Scientist: The starting design is a 93-residue minibinder against Ribonuclease HI from Fervidobacterium.

Target: MLKVYTDGSYKNGFVSYGFLLSSPVLGGEQIVAKVSKATTELQNVEAELKAALYALNYVKQEKLDEKFPVIVLCSDIDIIKKALSGKVNSQNPEVVKYVEELKNIAKSLKCRLCLEKVRGHENHVHNKLDIHLRRKINRYIAERTQAYA

Starting binder: EIDELTLRAKRKNSKDKVKLEKDGDKSKLTIDFGSRREEEDVPNDLSEAINAVLKYIKELKEEDKEFLKEDPFWEVKIKSDGKERELWIPAFL

Predicted structure:
Amino acid sequence: MLKVYTDGSYKNGFVSYGFLLSSPVLGGEQIVAKVSKATTELQNVEAELKAALYALNYVKQEKLDEKFPVIVLCSDIDIIKKALSGKVNSQNPEVVKYVEELKNIAKSLKCRLCLEKVRGHENHVHNKLDIHLRRKINRYIAERTQAYA
Amino acid sequence: EIDELTLRAKRKNSKDKVKLEKDGDKSKLTIDFGSRREEEDVPNDLSEAINAVLKYIKELKEEDKEFLKEDPFWEVKIKSDGKERELWIPAFL
Repeated sequence: MLKVYTDGSYKNGFVSYGFLLSSPVLGGEQIVAKVSKATTELQNVEAELKAALYALNYVKQEKLDEKFPVIVLCSDIDIIKKALSGKVNSQNPEVVKYVEELKNIAKSLKCRLCLEKVRGHENHVHNKLDIHLRRKINRYIAERTQAYA
Repeated sequence: EIDELTLRAKRKNSKDKVKLEKDGDKSKLTIDFGSRREEEDVPNDLSEAINAVLKYIKELKEEDKEFLKEDPFWEVKIKSDGKERELWIPAFL
């Protein structure tokens, strides 16, 4: 079984999103994160959707769904459950695209996907990811501001 | 180690439709869907427990799956080492 923690953050028109996975089979803990320009009005929800997409695409790319019979996606799962069940109400084409991509990648997994709700302040691993994402977006914004000052 | 695993059925008048309990080095899977009552020994391993539950879910009558139209997730409660966890398994995957 592989636990994949996902999280996203929004600040000043940018989203940071990523995942943390840890397993002795994989040689320990790994954090992968990205910052990009926000493309929707949904702020943190956009970041959470992109985090889940990023994590599951990584799982497919690295064939982790062939290595682990069960993958547990650990996050604040409410928006992910809504997306997977077709209950995200948005007319924004980018939101529709993210939702459809999430449904498609989840369906393509060669393993069992489970969702587990994680409360950030009660989970040290998830809190580590949250801190990493906040630092990354803050650094990204500061560098762009300094470039024009 | 799994001490107890319960698949929640969302029909109003039903409780604990699928239950898995530790029994020595293995676990006992109990299915009770009204017209169907079965017991099976399964490995005490989360992946094997999930697969065993999904096997019996495939054989459910459509009337017993009606709740999935509104919430297409199987809710699984797991008790392990005195701690409770909740997992959701997408029914369409």

How does it sit?

Colleague: Every structure and outcome here is computed, and none comes from an assay. The binder's first helix lies against target M1, P69, V70 and R112. Its sixth strand runs along target C114 to E116, with backbone hydrogen bonding between binder W88 and target L115. Binder P72, F73 and the tail reach the target's helices.

Scientist: Take that as the baseline. Would the binder substitution L87F, in the sixth strand, favor binding?

Colleague: No, it is predicted to disfavor it. Leucine rests against target E116, and phenylalanine adds target V72, while binder W88 picks up target K117. The added contacts don't explain the decline, though the ring may fit awkwardly.

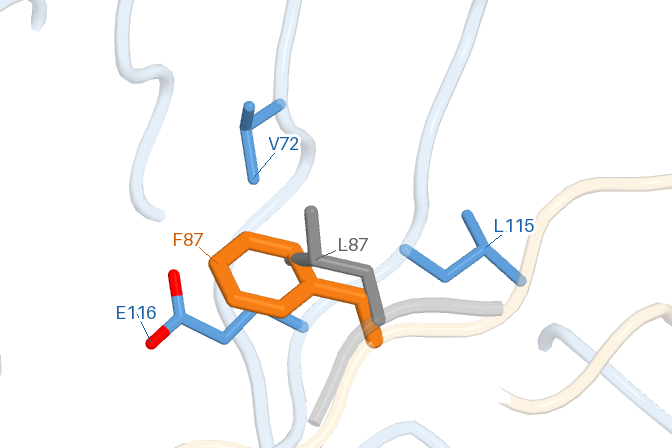
L87F near target V72, L115 and E116, with the old side chain gray, the new one orange and target residues blue. Here and below, any dashes link polar atoms that lie close in one sampled model; the description keeps to bonds found in a majority of the models.

Scientist: Is F73Q, in the fifth strand, favorable or unfavorable?

Colleague: Strongly unfavorable, by prediction. Phenylalanine lies against target K81, and with glutamine no reliable placement of the binder emerges. A polar amide probably cannot replace a ring against lysine's hydrocarbon stem.

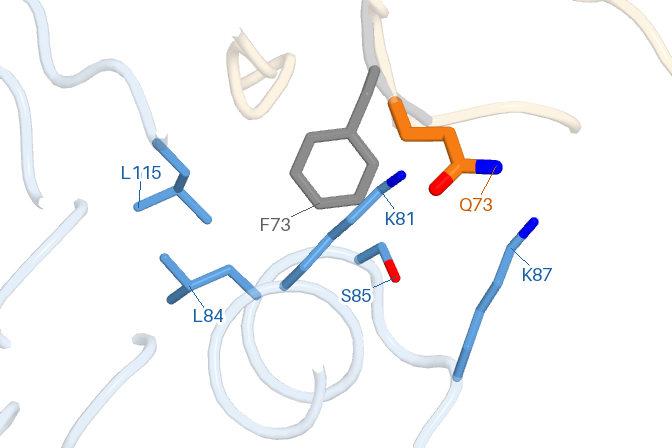
F73Q near target K81, L84 and S85.

Scientist: True or false: L87N strengthens binding.

Colleague: False; predicted binding gets much weaker. Leucine's packing on target E116 gives way to an uncertain pose. With phenylalanine also faring poorly, this position seems to want both leucine's shape and its nonpolar character.

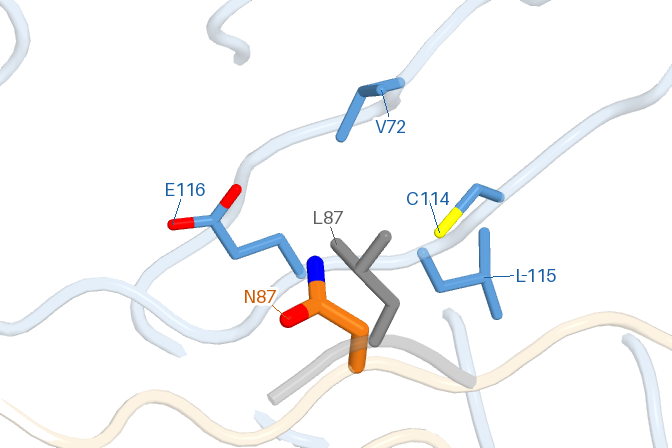
L87N near target V72, C114 and E116.

Scientist: Would S47G in the first helix, with R85H in the sixth strand, favor binding?

Colleague: No, the pair is expected to disfavor it. Serine meets target P69 and V70, whereas glycine only grazes V70. Arginine forms a salt bridge with target E116, despite the like-charged target K3 nearby, and histidine hardly reaches E116. Either loss could be responsible.

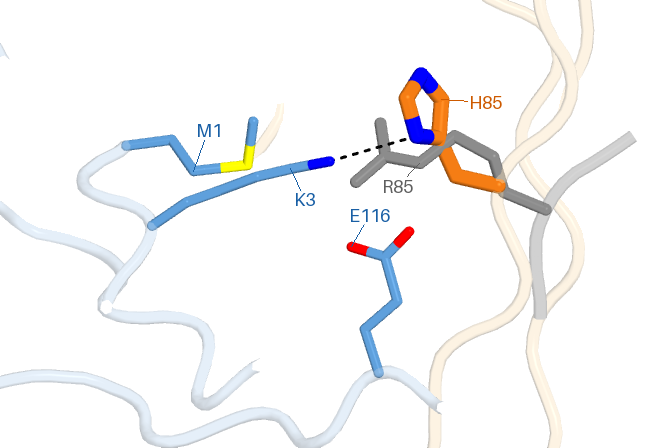
R85H near target M1, K3 and E116.

Scientist: How does P90K, at the end of that strand, fare?

Colleague: It is predicted to be very unfavorable. Proline only brushes target L84 and L113, yet the lysine variant has no dependable pose. Proline may shape the backbone, or a charge may be unwelcome beside those leucines.

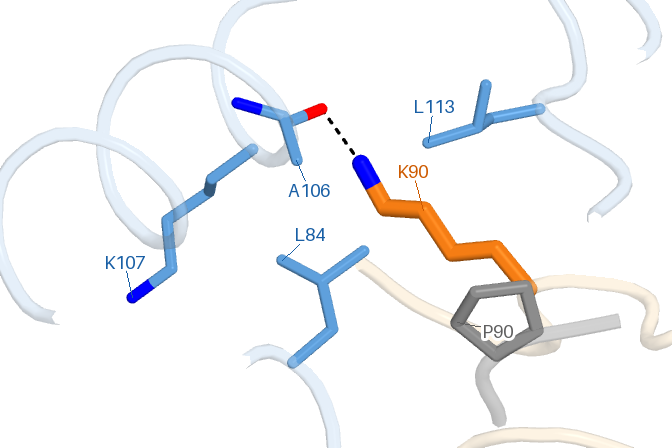
P90K near target L84, K107 and L113.

Scientist: Does N51Y in the first helix, with W88Y, strengthen binding?

Colleague: Yes, modelled binding improves, and this becomes the baseline. Binder 51 trades a hydrogen bond to target R112 for one to the backbone of target P69, and packs against P69, V70 and R112. Binder Y88 keeps target I77 and the backbone bond to L115, but loses packing on K81 and L115. Binder L93's backbone also bonds to R112. Broader packing at 51 may help, but neither substitution is isolated.

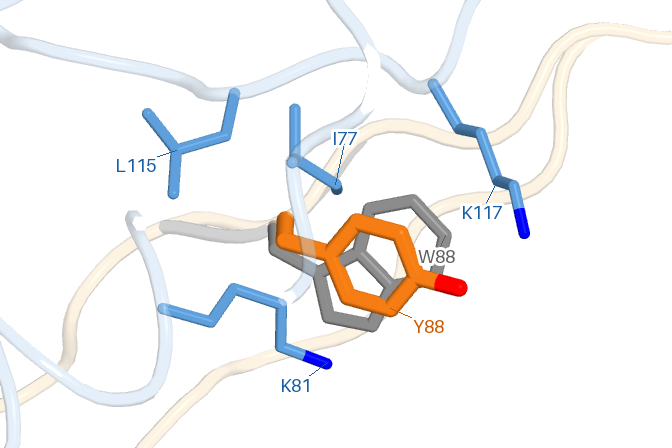
W88Y near target I77, K81 and L115.

Scientist: Relative to that baseline, would I89A, in the sixth strand, favor binding?

Colleague: No, the prediction is weaker binding. Isoleucine sits against target C114, while alanine scarcely reaches it or L113, presumably leaving a gap. Binder S47 and F92 also lose packing, and binder K58 nears the like-charged target R112.

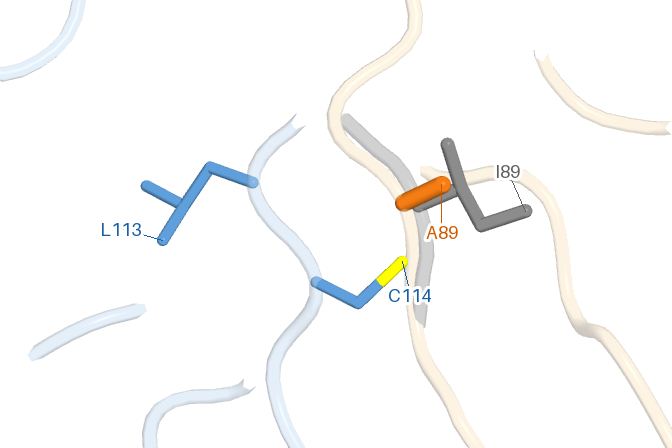
I89A near target L113 and C114.

Scientist: Is the loop substitution D71E favorable or unfavorable?

Colleague: Neither; it looks neutral in the predictions, so D71 stays. Aspartate just skims target K81 and K87, and the longer glutamate forms salt bridges with both. Such pairs may barely repay the cost of shedding water.

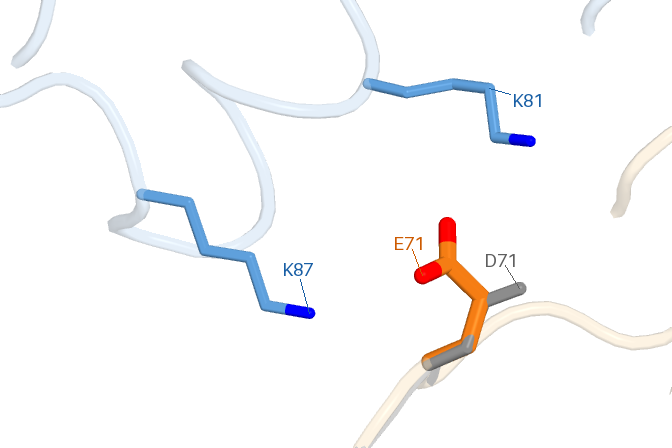
D71E near target K81 and K87.

Scientist: True or false: A9Q, in a loop, with Y51L strengthens binding.

Colleague: True, computed binding improves, and both join the baseline. Binder 9 has no consistent target contact either way. Leucine keeps target P69 and V70, giving up the hydrogen bond and R112. It plausibly suits that nonpolar patch, though Q9 could contribute indirectly.

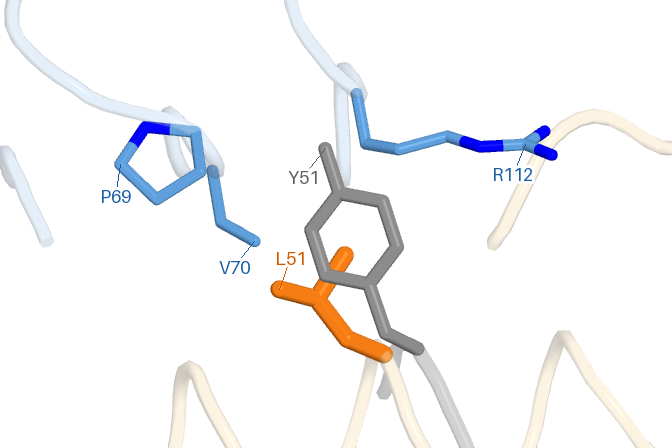
Y51L near target P69, V70 and R112.

Scientist: Would L51Q with F73A favor binding?

Colleague: No, they are predicted to disfavor it heavily. Glutamine still covers target P69 and V70, but alanine leaves target K81 and only grazes S85. Binder E70 loses its backbone bond to target K87, and binder Y88 loses target I77, although binder P90 and L93 gain packing. Losing the ring fits the F73Q result, but glutamine may share the blame.

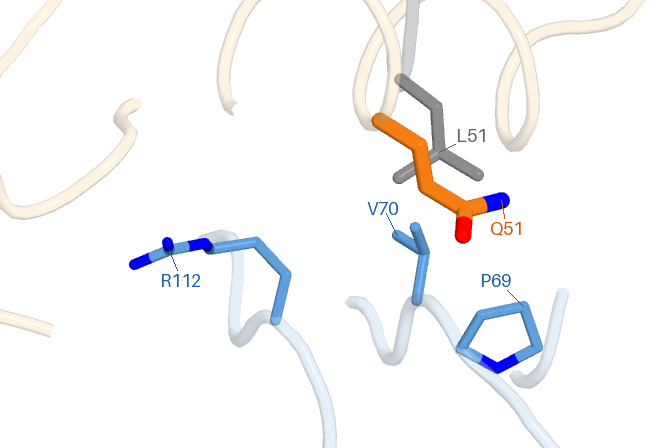
L51Q near target P69, V70 and R112.

Scientist: What about E86K in the sixth strand, with L93F at the tail?

Colleague: The pair looks neutral by prediction and is not kept. Binder 86 only brushes the target strand with either charge. Phenylalanine loses leucine's packing on target A106 and K107, suggesting that this contact is dispensable.

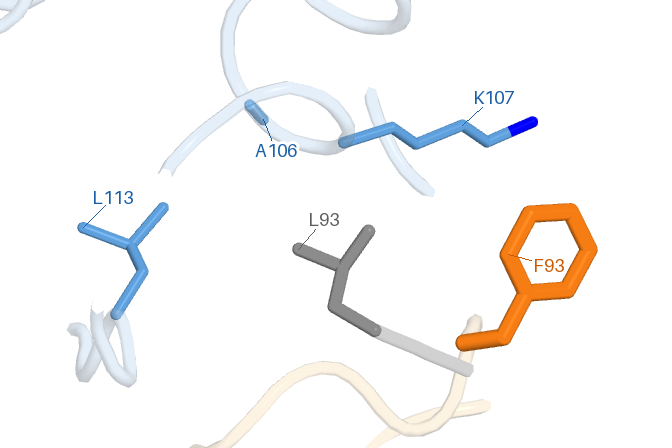
L93F near target A106, K107 and L113.

Scientist: Does L93E alone strengthen binding?

Colleague: Yes, predicted binding improves, making this the baseline. Glutamate also leaves target A106 and K107, with no lasting contact of its own. Binder F92 shifts from target L84 and S85 to A106, binder F73 gains L84, and binder L51 gains target R112. A water-friendly end may let the other residues settle better.

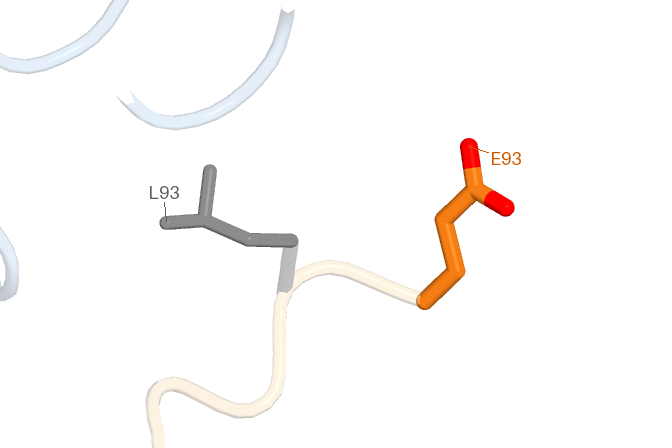
L93E, with the old binder laid onto the new pose and no target residue close enough to draw.

Scientist: Would L51Y with L54H, both in the first helix, favor binding?

Colleague: No, they are expected to disfavor it. Tyrosine gives up leucine's hold on target P69, V70 and R112, while histidine stays against R112 like the leucine it replaces. Binder I50 gains packing, but binder S47 and I89 lose some. Tyrosine packed here earlier, so its fit apparently depends on context.

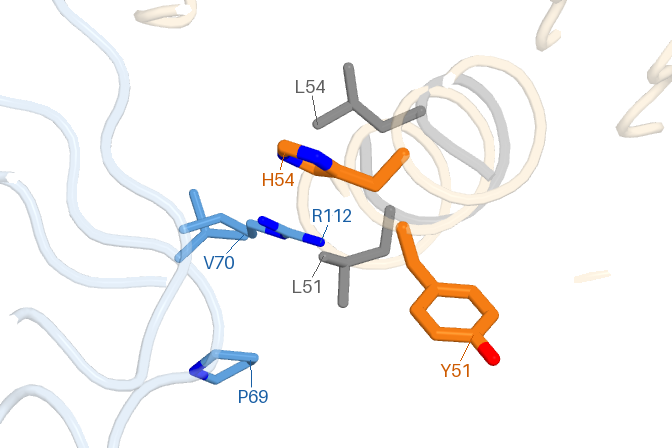
L51Y and L54H near target P69, V70 and R112.

Scientist: Is E1M, at the binder's N-terminus, with R85H favorable or unfavorable?

Colleague: Markedly unfavorable, as modelled. Binder 1 makes no regular target contact before or after. Histidine packs on and hydrogen-bonds to target E116, but the salt bridge goes. Despite a new backbone bond from binder E86 to target K117, packing thins at binder S47, L51 and F73. Histidine is the likelier cause.

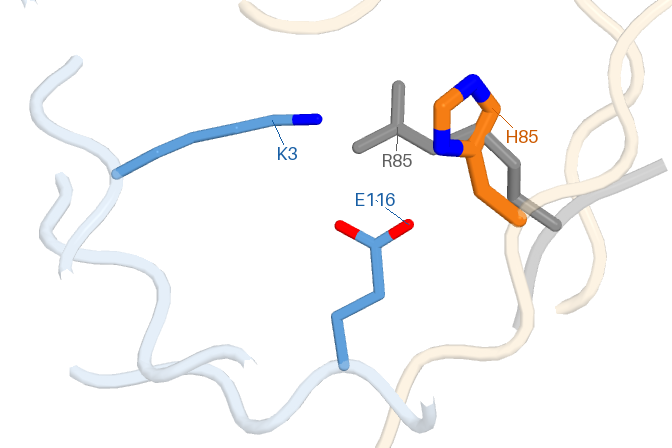
R85H near target K3 and E116.

Scientist: True or false: K55E with K58D, in the first helix, strengthens binding.

Colleague: False; computed binding weakens. Neither lysine steadily touches the target, nor does the new glutamate. Aspartate forms a salt bridge with target R112, but binder L51 loses R112 and binder L87 loses target C114. That packing may be worth more than the bridge.

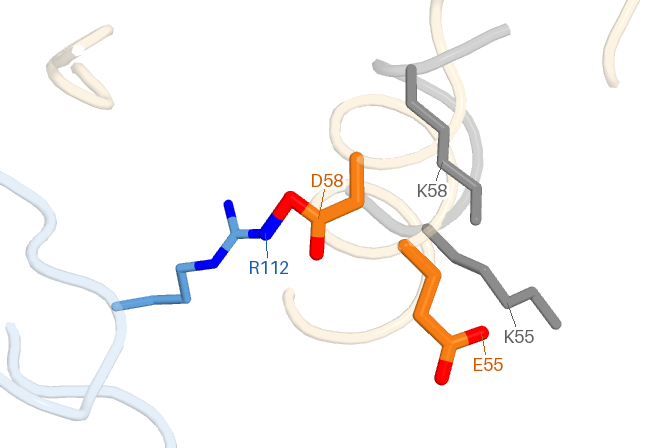
K58D and K55E with target R112, the old binder laid onto the new pose.

Scientist: And would K55E with R85H favor binding?

Colleague: No, the predicted drop is large. Binder 55 again lacks consistent contact, and histidine swaps the salt bridge to target E116 for a hydrogen bond. Binder L51 loses target P69 and R112, and binder F73 loses target L84. Every variant containing R85H declines, which points to arginine's value, though the substitution never appears alone.

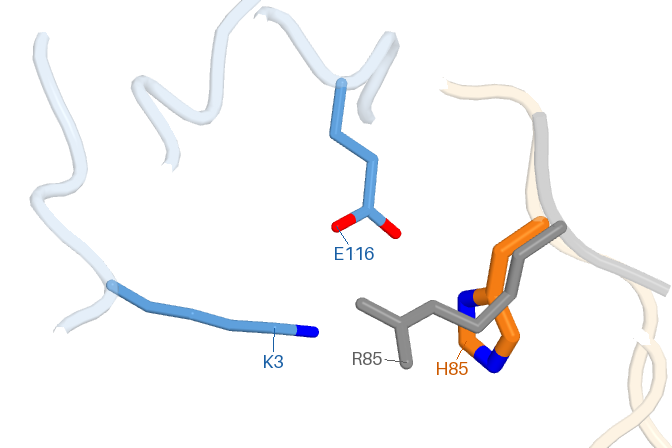
R85H beside target K3 and E116.

Scientist: Which design is best overall?

Colleague: The one carrying A9Q, N51L, W88Y and L93E. It is predicted to bind far better than the start, with a confidently modelled interface.

Final binder: EIDELTLRQKRKNSKDKVKLEKDGDKSKLTIDFGSRREEEDVPNDLSEAILAVLKYIKELKEEDKEFLKEDPFWEVKIKSDGKERELYIPAFE

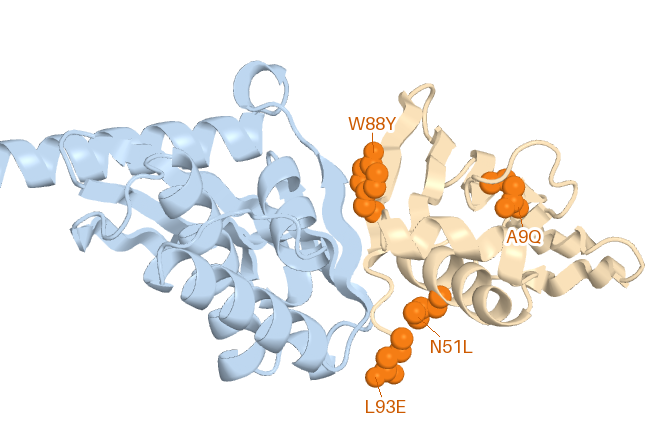
The final complex, with the target pale blue, the binder pale orange and side chains that differ from the start as orange spheres.

Scientist: So what does this target want from a binder?

Colleague: The predictions favor a strand paired with target L115, flanked by well-fitted nonpolar packing. Along that strand, they favor binder L87 and I89 against target C114, an aromatic residue at 88 against target I77 and K81, proline at 90 and probably arginine at 85 for target E116. They also favor binder F73 against target K81 and L84, leucine at 51 over target P69, V70 and R112, and glutamate at the binder's end.

They argue against polar replacements at 73 or 87, a bulky ring at 87, shrinking 89 and lysine at 90. New salt bridges to target K81, K87 or R112 bring no predicted gain in these variants.